# Nanobody design review: an Lrp/AsnC family regulator

The target was an Lrp/AsnC family transcriptional regulator from Methanomassiliicoccales.

Target sequence: MNSAIVAMTNDIGAEGRVMETLCHMPSVKECYIVYGVYDILVKVDAPSEDEMSAAISAIRELPGVRSTLTLVVCKEHKK

Starting nanobody, numbered sequentially: DVQLQESGGGSVQAGGSLTLSCTASGLTFSRSWMGWYRQAPGKERELIATITSRGIPLYKDSVQGRFIITRDNTGDNTKSTVTLQMNRLKPEDTAVYYCNTLDLTTGESTWGQGTRVTVSS

A model of the two together, with the target as the first chain:
């Protein structure tokens, strides 16, 4: 299982609609509207690199997403 | 005013294939995602596949490699057909399958009536 955190900036006022649309992506596990340089952070899990690339491409297509930064997860610890 | 028409359900034996189809009219295909959900008896409805307005398919792990979602947009940006080809079916794929459209501009979803798929061992 491959994981990434995708940070994005959004058009003003679009965060709610973008978050709702992300719920229609099977590989999106967690989604947060945040304050700071970025507006939304998304945890994406995919079984292959090809599917990870597809999920990231779908996020970039969303209306209201201005830019993205993808952070590939190398190690994960959950309590 | 999106209208959905689903077809293709039925019964097959394990290992078999079925193809589901859903035609949506009254939507602007460049501003919509389409997908399939399913609900097995006693379980919550789950999203199994989505296809974006540009044709990018996204799958839940449990169906990846066995199911293929495709989208054909006809004519003048007002009609779209989504197809779910289901291969190597297993009894746990037994469920009612629902087509869904999502308008990216409004966030509004439209649901199909559901089509039953039964996979016997």
């Amino acid at each position: 299982m491959n994981s990434a955190i995708v940070a994005m900036t959004n058009d003003i006022g679009a965060e709610g609609r973008v978050m709702e649309t992300l719920c229609h992506m099977p590989s999106v596990k967690e989604c947060y509207i945040v304050y700071g340089v970025y507006d939304i952070l998304v945890k994406v899990d995919a079984p292959s690199e090809d599917e990870m690339s597809a999920a990231i491409s779908a996020i970039r297509e969303l209306p209201g997403v201005r830019s993205t930064l993808t952070l590939v997860v190398c190690k994960e610890h959950k309590k | 005013d999106v209208q959905l028409q689903e077809s293709g359900g039925g019964s097959v034996q394990a290992g078999g294939s079925l193809t589901l189809s859903c035609t949506a009219s009254g939507l602007t295909f460049s501003r919509s995602w389409m997908g399939w959900y399913r609900q097995a008896p006693g379980k919550e409805r789950e999203l199994i596949a989505t296809i974006t307005s540009r044709g990018i398919p996204l799958y839940k792990d449990s169906v990846q490699g066995r199911f293929i979602i495709t989208r054909d947009n006809t004519g003048d940006n007002t009609k779209s057909t989504v197809t779910l080809q289901m291969n190597r079916l297993k009894p746990e794929d037994t469920a009612v399958y629902y087509c869904n459209t999502l308008d990216l501009t409004t966030g509004e979803s439209t649901w199909g009536q559901g089509t039953r798929v039964t996979v016997s061992s």

None of these binders was made or tested; all structures and binding effects are predictions.

## The central face around target Thr21, His24 and Ala58

Step 1 put isoleucine in place of Thr52 in CDR2 and asparagine in place of Leu102 in CDR3, a large predicted downgrade to binding. Leu102 had rested against target Thr21 and His24, while Thr52 only grazed target Ala58 and Glu61. The variant could not be placed reliably on the target. A polar amide may have been a poor substitute for leucine, but neither mutation was tried alone.

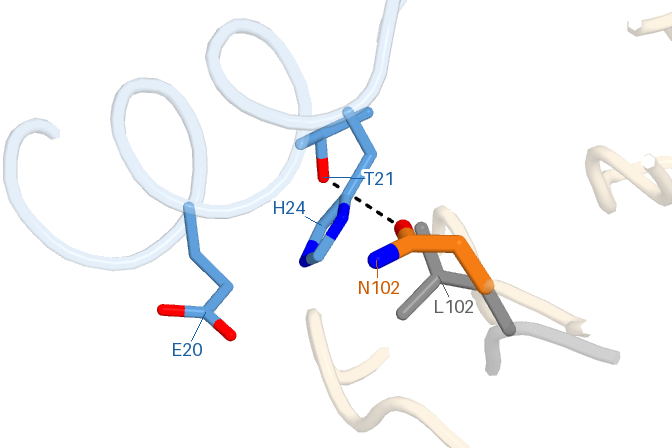
Asparagine (orange) in place of Leu102 (gray), with target Glu20, Thr21 and His24 in blue. Throughout, dashed lines are the polar contacts of just the one model drawn; the text counts only contacts that most of the models share.

In step 2, valine in place of Trp33 in CDR1 and alanine in place of Asn100 in CDR3 were predicted to make a far poorer binder than the reference, still the starting design. Trp33 had spanned target Thr21, Met25, Ala58 and Leu62, whereas Asn100 hardly reached target His24. No dependable complex emerged, plausibly because valine cannot cover that broad, mostly nonpolar patch.

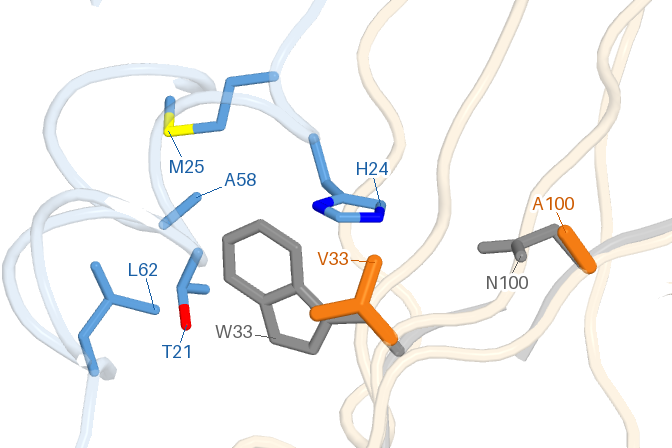
Valine and alanine in place of Trp33 and Asn100, overlaid on the reference pose near target Thr21, His24, Met25 and Leu62.

Step 3, asparagine in place of Trp33 and leucine in place of Pro57 in CDR2, seemed to diminish predicted affinity severely. Pro57 had only skimmed target Ala54, so loss of the tryptophan ring was the likelier cause, although the variant's binding mode was unresolved. The starting design remained the reference.

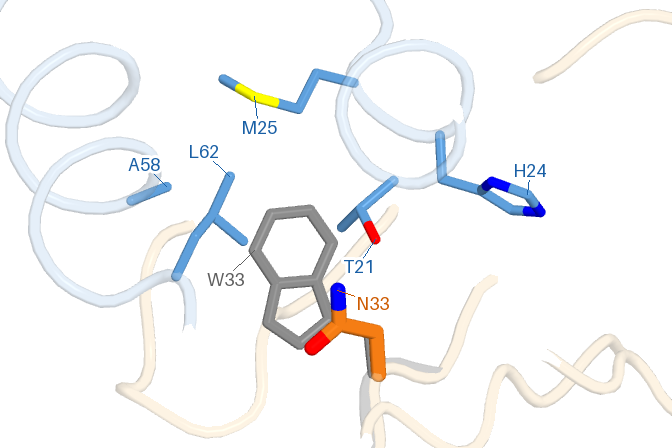
Asparagine in place of Trp33, overlaid on the reference pose near target Thr21, Met25, Ala58 and Leu62.

## The edges at target Glu51, Pro63 and Arg17

Step 4 put histidine in place of Tyr59 in CDR2 and phenylalanine in place of Thr105 in CDR3; think of the pair as a predicted upgrade to binding. His59 kept tyrosine's faint contact with target Pro26 and also approached target Glu51. Thr105 had brushed target Arg17, while Phe105 lay against target Pro63, a natural partner for an aromatic ring. Either mutation could have helped, and both entered the reference.

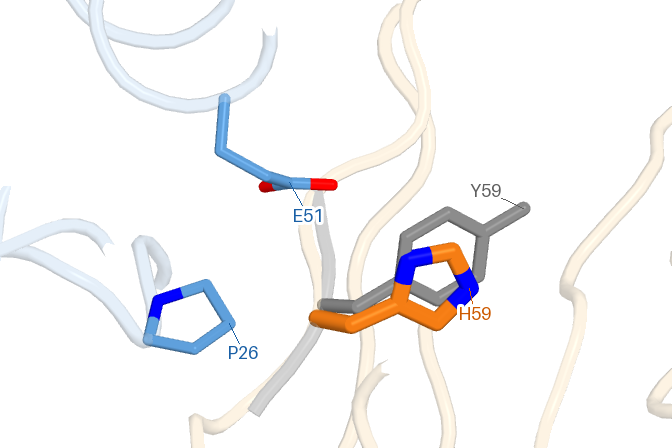
Histidine in place of Tyr59, with target Pro26 and Glu51.

In step 5, isoleucine in place of Leu104 in CDR3 was predicted to give a better binder and was carried forward. Isoleucine kept the contact with target Pro63 and added target Thr21, while a backbone hydrogen bond to target Arg17 passed from binder residue 104 to Phe105. A hydrophobic side chain branching nearer the backbone may have fitted this spot better.

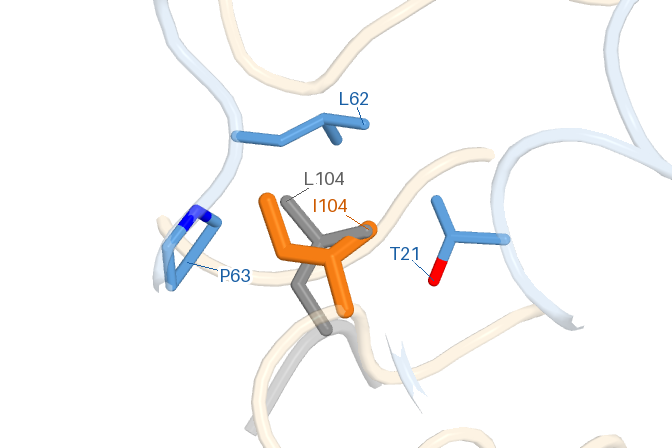
Isoleucine in place of Leu104, with target Thr21, Leu62 and Pro63.

Step 6, methionine in place of Ile104, appeared to diminish computed affinity, so isoleucine stayed. Methionine still met target Pro63 and made a backbone hydrogen bond to target Arg17, but gave up target Thr21. Binder Tyr37 also lost its packing against target His24. Shape therefore seemed to matter here beyond hydrophobicity alone.

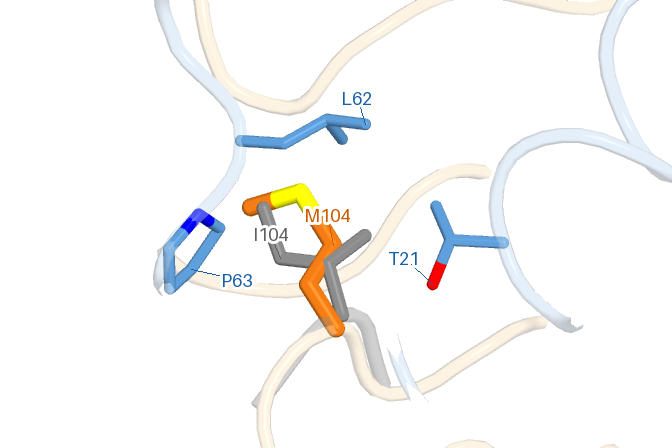
Methionine in place of Ile104, with target Thr21, Leu62 and Pro63.

## The target helix from Arg17 to His24

Step 7 put alanine in place of Pro57 and serine in place of Gly107 in CDR3, a modelled upgrade to binding that became the reference. Position 57 stayed only loosely associated with target Glu51 and Ala54. Where glycine had scarcely engaged the helix, Ser107 hydrogen-bonded to the backbone of target Arg17 and leaned on target Glu20. Binder Tyr37 traded packing for a hydrogen bond with target His24, and binder Ile56 gained contact with target Ser57 and Ala58, so the benefit could have come from either loop.

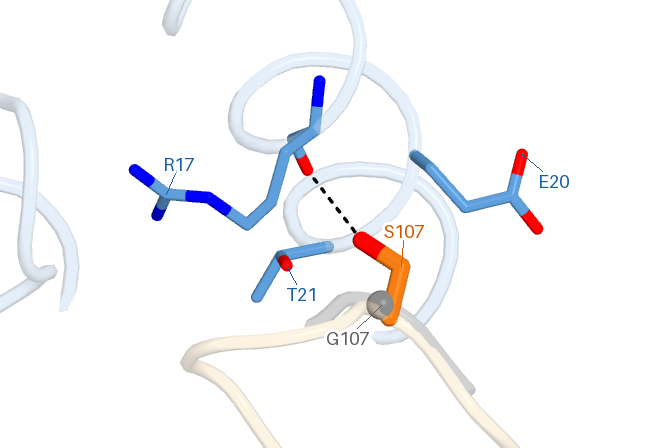
Serine in place of Gly107, with target Arg17, Glu20 and Thr21.

In step 8, serine in place of Phe29 in CDR1, asparagine in place of Ser53 in CDR2 and phenylalanine in place of Leu102 were predicted to improve on the reference, and all were kept. Positions 29 and 53 had no lasting target contact before or after. Phe102 retained target Thr21 and His24 and extended to target Glu20, making its larger surface the likeliest, though unproven, contributor. Binder Trp33 shifted from target Ala58 to His24, binder Arg54 lost packing against target Glu61, and binder Asn100 lost a hydrogen bond to target His24.

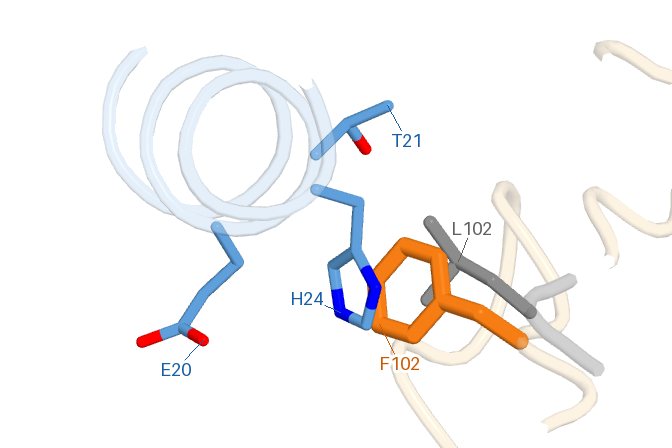
Phenylalanine in place of Leu102, with target Glu20, Thr21 and His24.

## CDR2 against target Met25, Pro26 and Ala58

Step 9, serine in place of Thr52, seemed to diminish predicted affinity sharply. Threonine had made only glancing contact with target Ala58, yet removing its methyl group left no credible bound arrangement. The contacts did not explain this; the methyl may have supported the shape of CDR2.

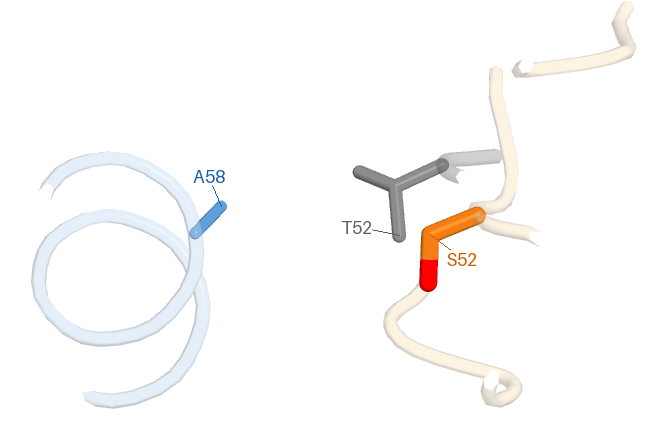
Serine in place of Thr52, with target Ala58.

Step 10 put proline in place of Arg54 and valine in place of Leu58, both in CDR2, and threonine in place of Ile104, amounting to a large predicted downgrade. Proline forfeited arginine's salt bridge to target Glu61. The shorter Val58 kept target Met25, Pro26 and Ala54 but lost Ala55, and Thr104 kept target Thr21 while exchanging Pro63 for Leu62. Any of these losses could have mattered. New contacts from binder Ile56 to target Glu61 and binder Phe105 to target Arg17 did not compensate.

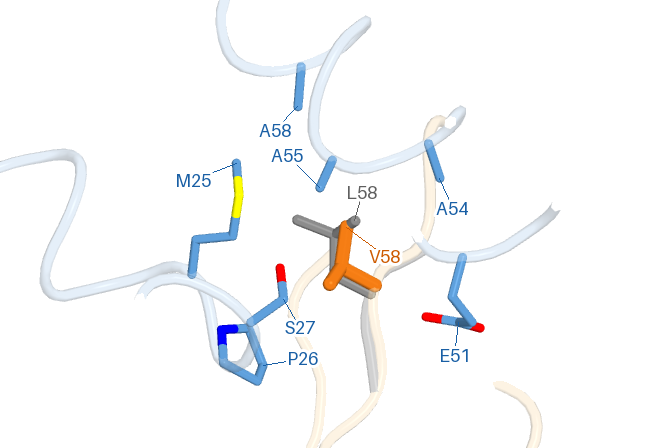
Valine in place of Leu58, with target Met25, Pro26, Ala54 and Ala55.

In step 11, methionine in place of Thr50 in CDR2 and proline in place of Leu58 were predicted to leave a much poorer binder than the reference, with no trustworthy placement. Thr50 had hydrogen-bonded to the backbone of target His24, and methionine has no hydroxyl to offer. Proline probably sacrificed leucine's nonpolar contacts and may have distorted the backbone.

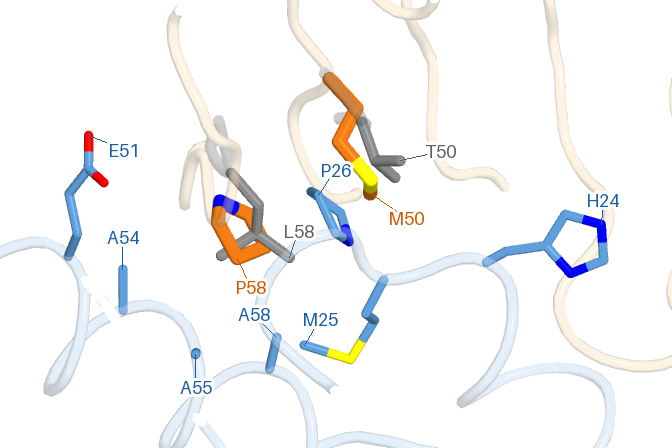
Methionine and proline in place of Thr50 and Leu58, with target His24, Met25, Pro26 and Ala54.

## CDR2 and CDR3 across both target helices

Step 12, tyrosine in place of His59 and leucine in place of Phe102, appeared to diminish modelled affinity relative to the step 8 reference. His59 had formed a backbone hydrogen bond to target Glu51, whereas tyrosine merely brushed target Pro26. Leu102 fell short of target Glu20, and binder Trp33 lost target His24. These losses apparently outweighed a hydrogen bond gained between binder Gln64 and target Glu51, and packing between binder Ser107 and target Glu20.

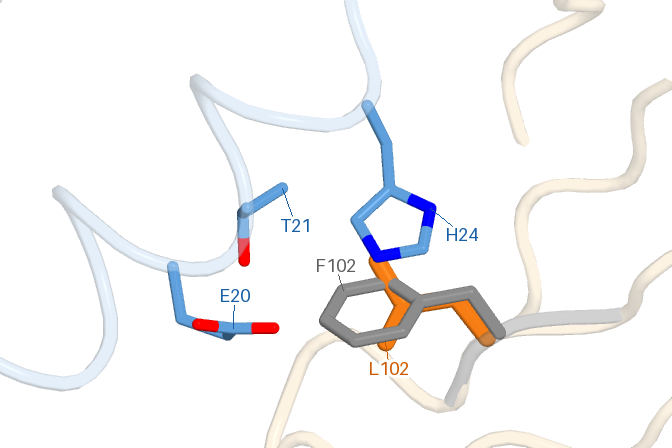
Leucine in place of Phe102, with target Glu20, Thr21 and His24.

Step 13 put histidine in place of Thr52 and lysine in place of Ala57; think of this as a severe predicted downgrade. Both original residues had touched the target only lightly, and the variant found no convincing orientation, so the contacts offered little explanation. Step 9 made position 52 the stronger suspect.

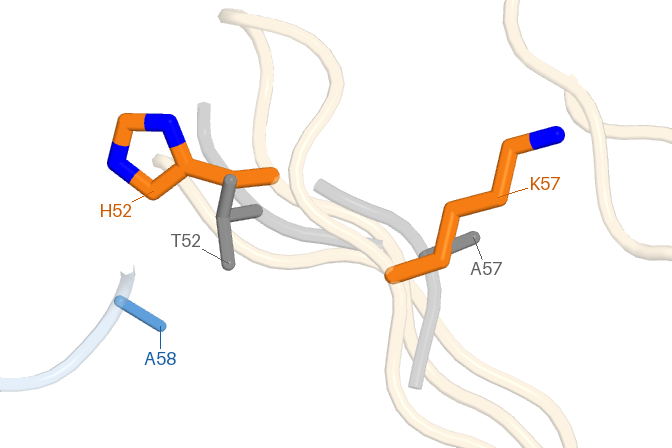
Histidine and lysine in place of Thr52 and Ala57, overlaid on the reference pose near target Ala58.

In step 14, tyrosine in place of His59 and leucine in place of Ile104 were predicted to yield a poorer binder than the reference. The backbone hydrogen bond to target Glu51 disappeared again. Leucine here reached both target Thr21 and Pro63, just as isoleucine did, suggesting that the gain in step 5 involved finer fit than simply reaching Thr21.

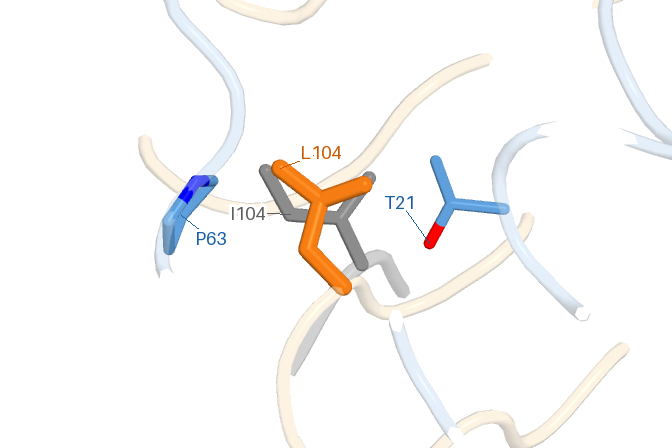
Leucine in place of Ile104, with target Thr21 and Pro63.

Step 15, histidine in place of Ala57 and alanine in place of Phe102, seemed to diminish computed affinity greatly, and no reliable complex was found. A methyl group probably could not replace the ring lying across target Glu20, Thr21 and His24, although added bulk at the lightly engaged position 57 may also have hurt.

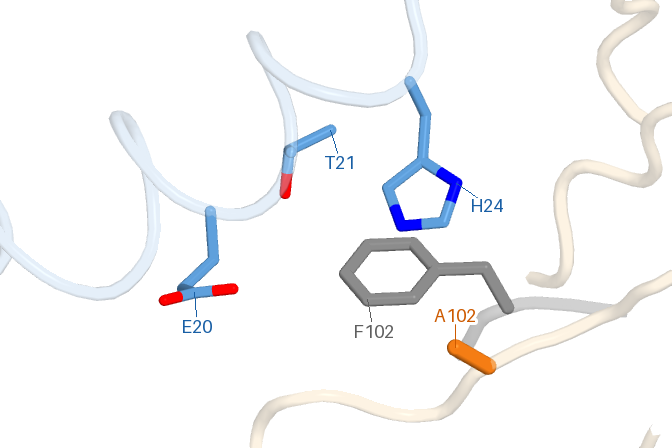
Alanine in place of Phe102, overlaid on the reference pose near target Glu20, Thr21 and His24.

Step 16 put tyrosine in place of His59, leucine in place of Phe102 and threonine in place of Phe105, a predicted downgrade to binding. The losses of step 12 recurred. Phe105 had by then only skimmed target Arg17, while Thr105 bonded to it through the backbone and met target Pro63. These and other new contacts did not rescue the variant, and the value of Phe105 itself remained uncertain.

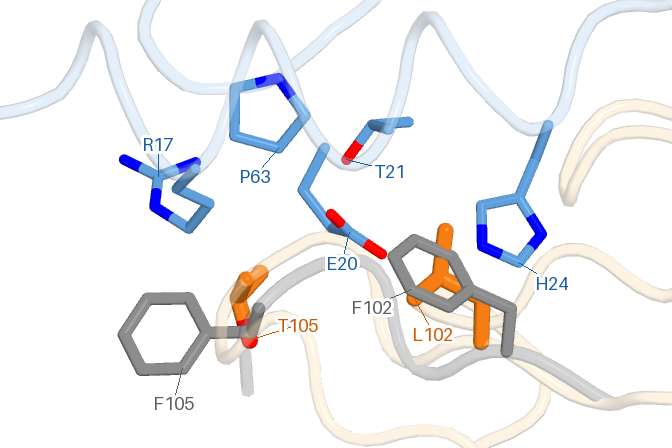
Leucine and threonine in place of Phe102 and Phe105, with target Arg17, Glu20, Thr21, His24 and Pro63.

## The whole interface

The best design was the step 8 reference, predicted to bind far better than the start, with a confidently modelled interface. It carried Ser29, Asn53, Ala57, His59, Phe102, Ile104, Phe105 and Ser107.

Final sequence: DVQLQESGGGSVQAGGSLTLSCTASGLTSSRSWMGWYRQAPGKERELIATITNRGIALHKDSVQGRFIITRDNTGDNTKSTVTLQMNRLKPEDTAVYYCNTFDIFTSESTWGQGTRVTVSS

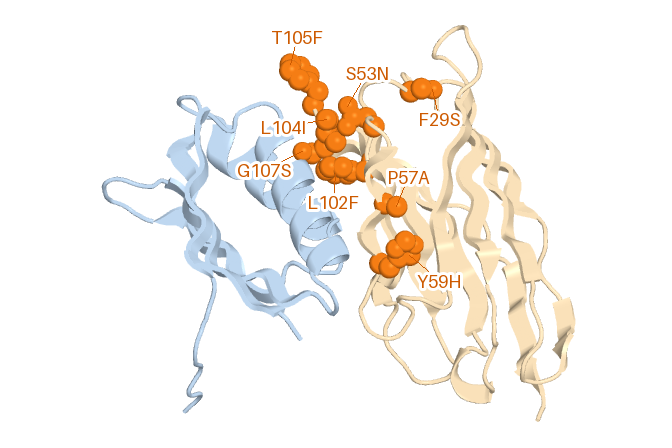
The final complex, with the target pale blue, the binder pale orange and side chains that differ from the start as orange spheres.

The predictions favored broad hydrophobic cover from the binder: tryptophan at 33 over target Thr21, Met25 and Leu62, leucine at 58 against target Met25, Pro26, Ala54 and Ala55, phenylalanine at 102 along target Glu20, Thr21 and His24, and isoleucine at 104 beside target Pro63. Favored polar contacts joined binder Tyr37 and Thr50 to target His24, binder Arg54 to target Glu61, and the backbone of binder His59 to target Glu51.

Only the preferences for binder Thr52 and Ile104 rested on single mutations; the rest were inferred from combinations or contacts. The predictions disfavored variants with small or polar residues at 33 or 102, a shorter side chain at 58, tyrosine at 59 or methionine at 104, as well as those replacing Thr52, however slight its contact looked.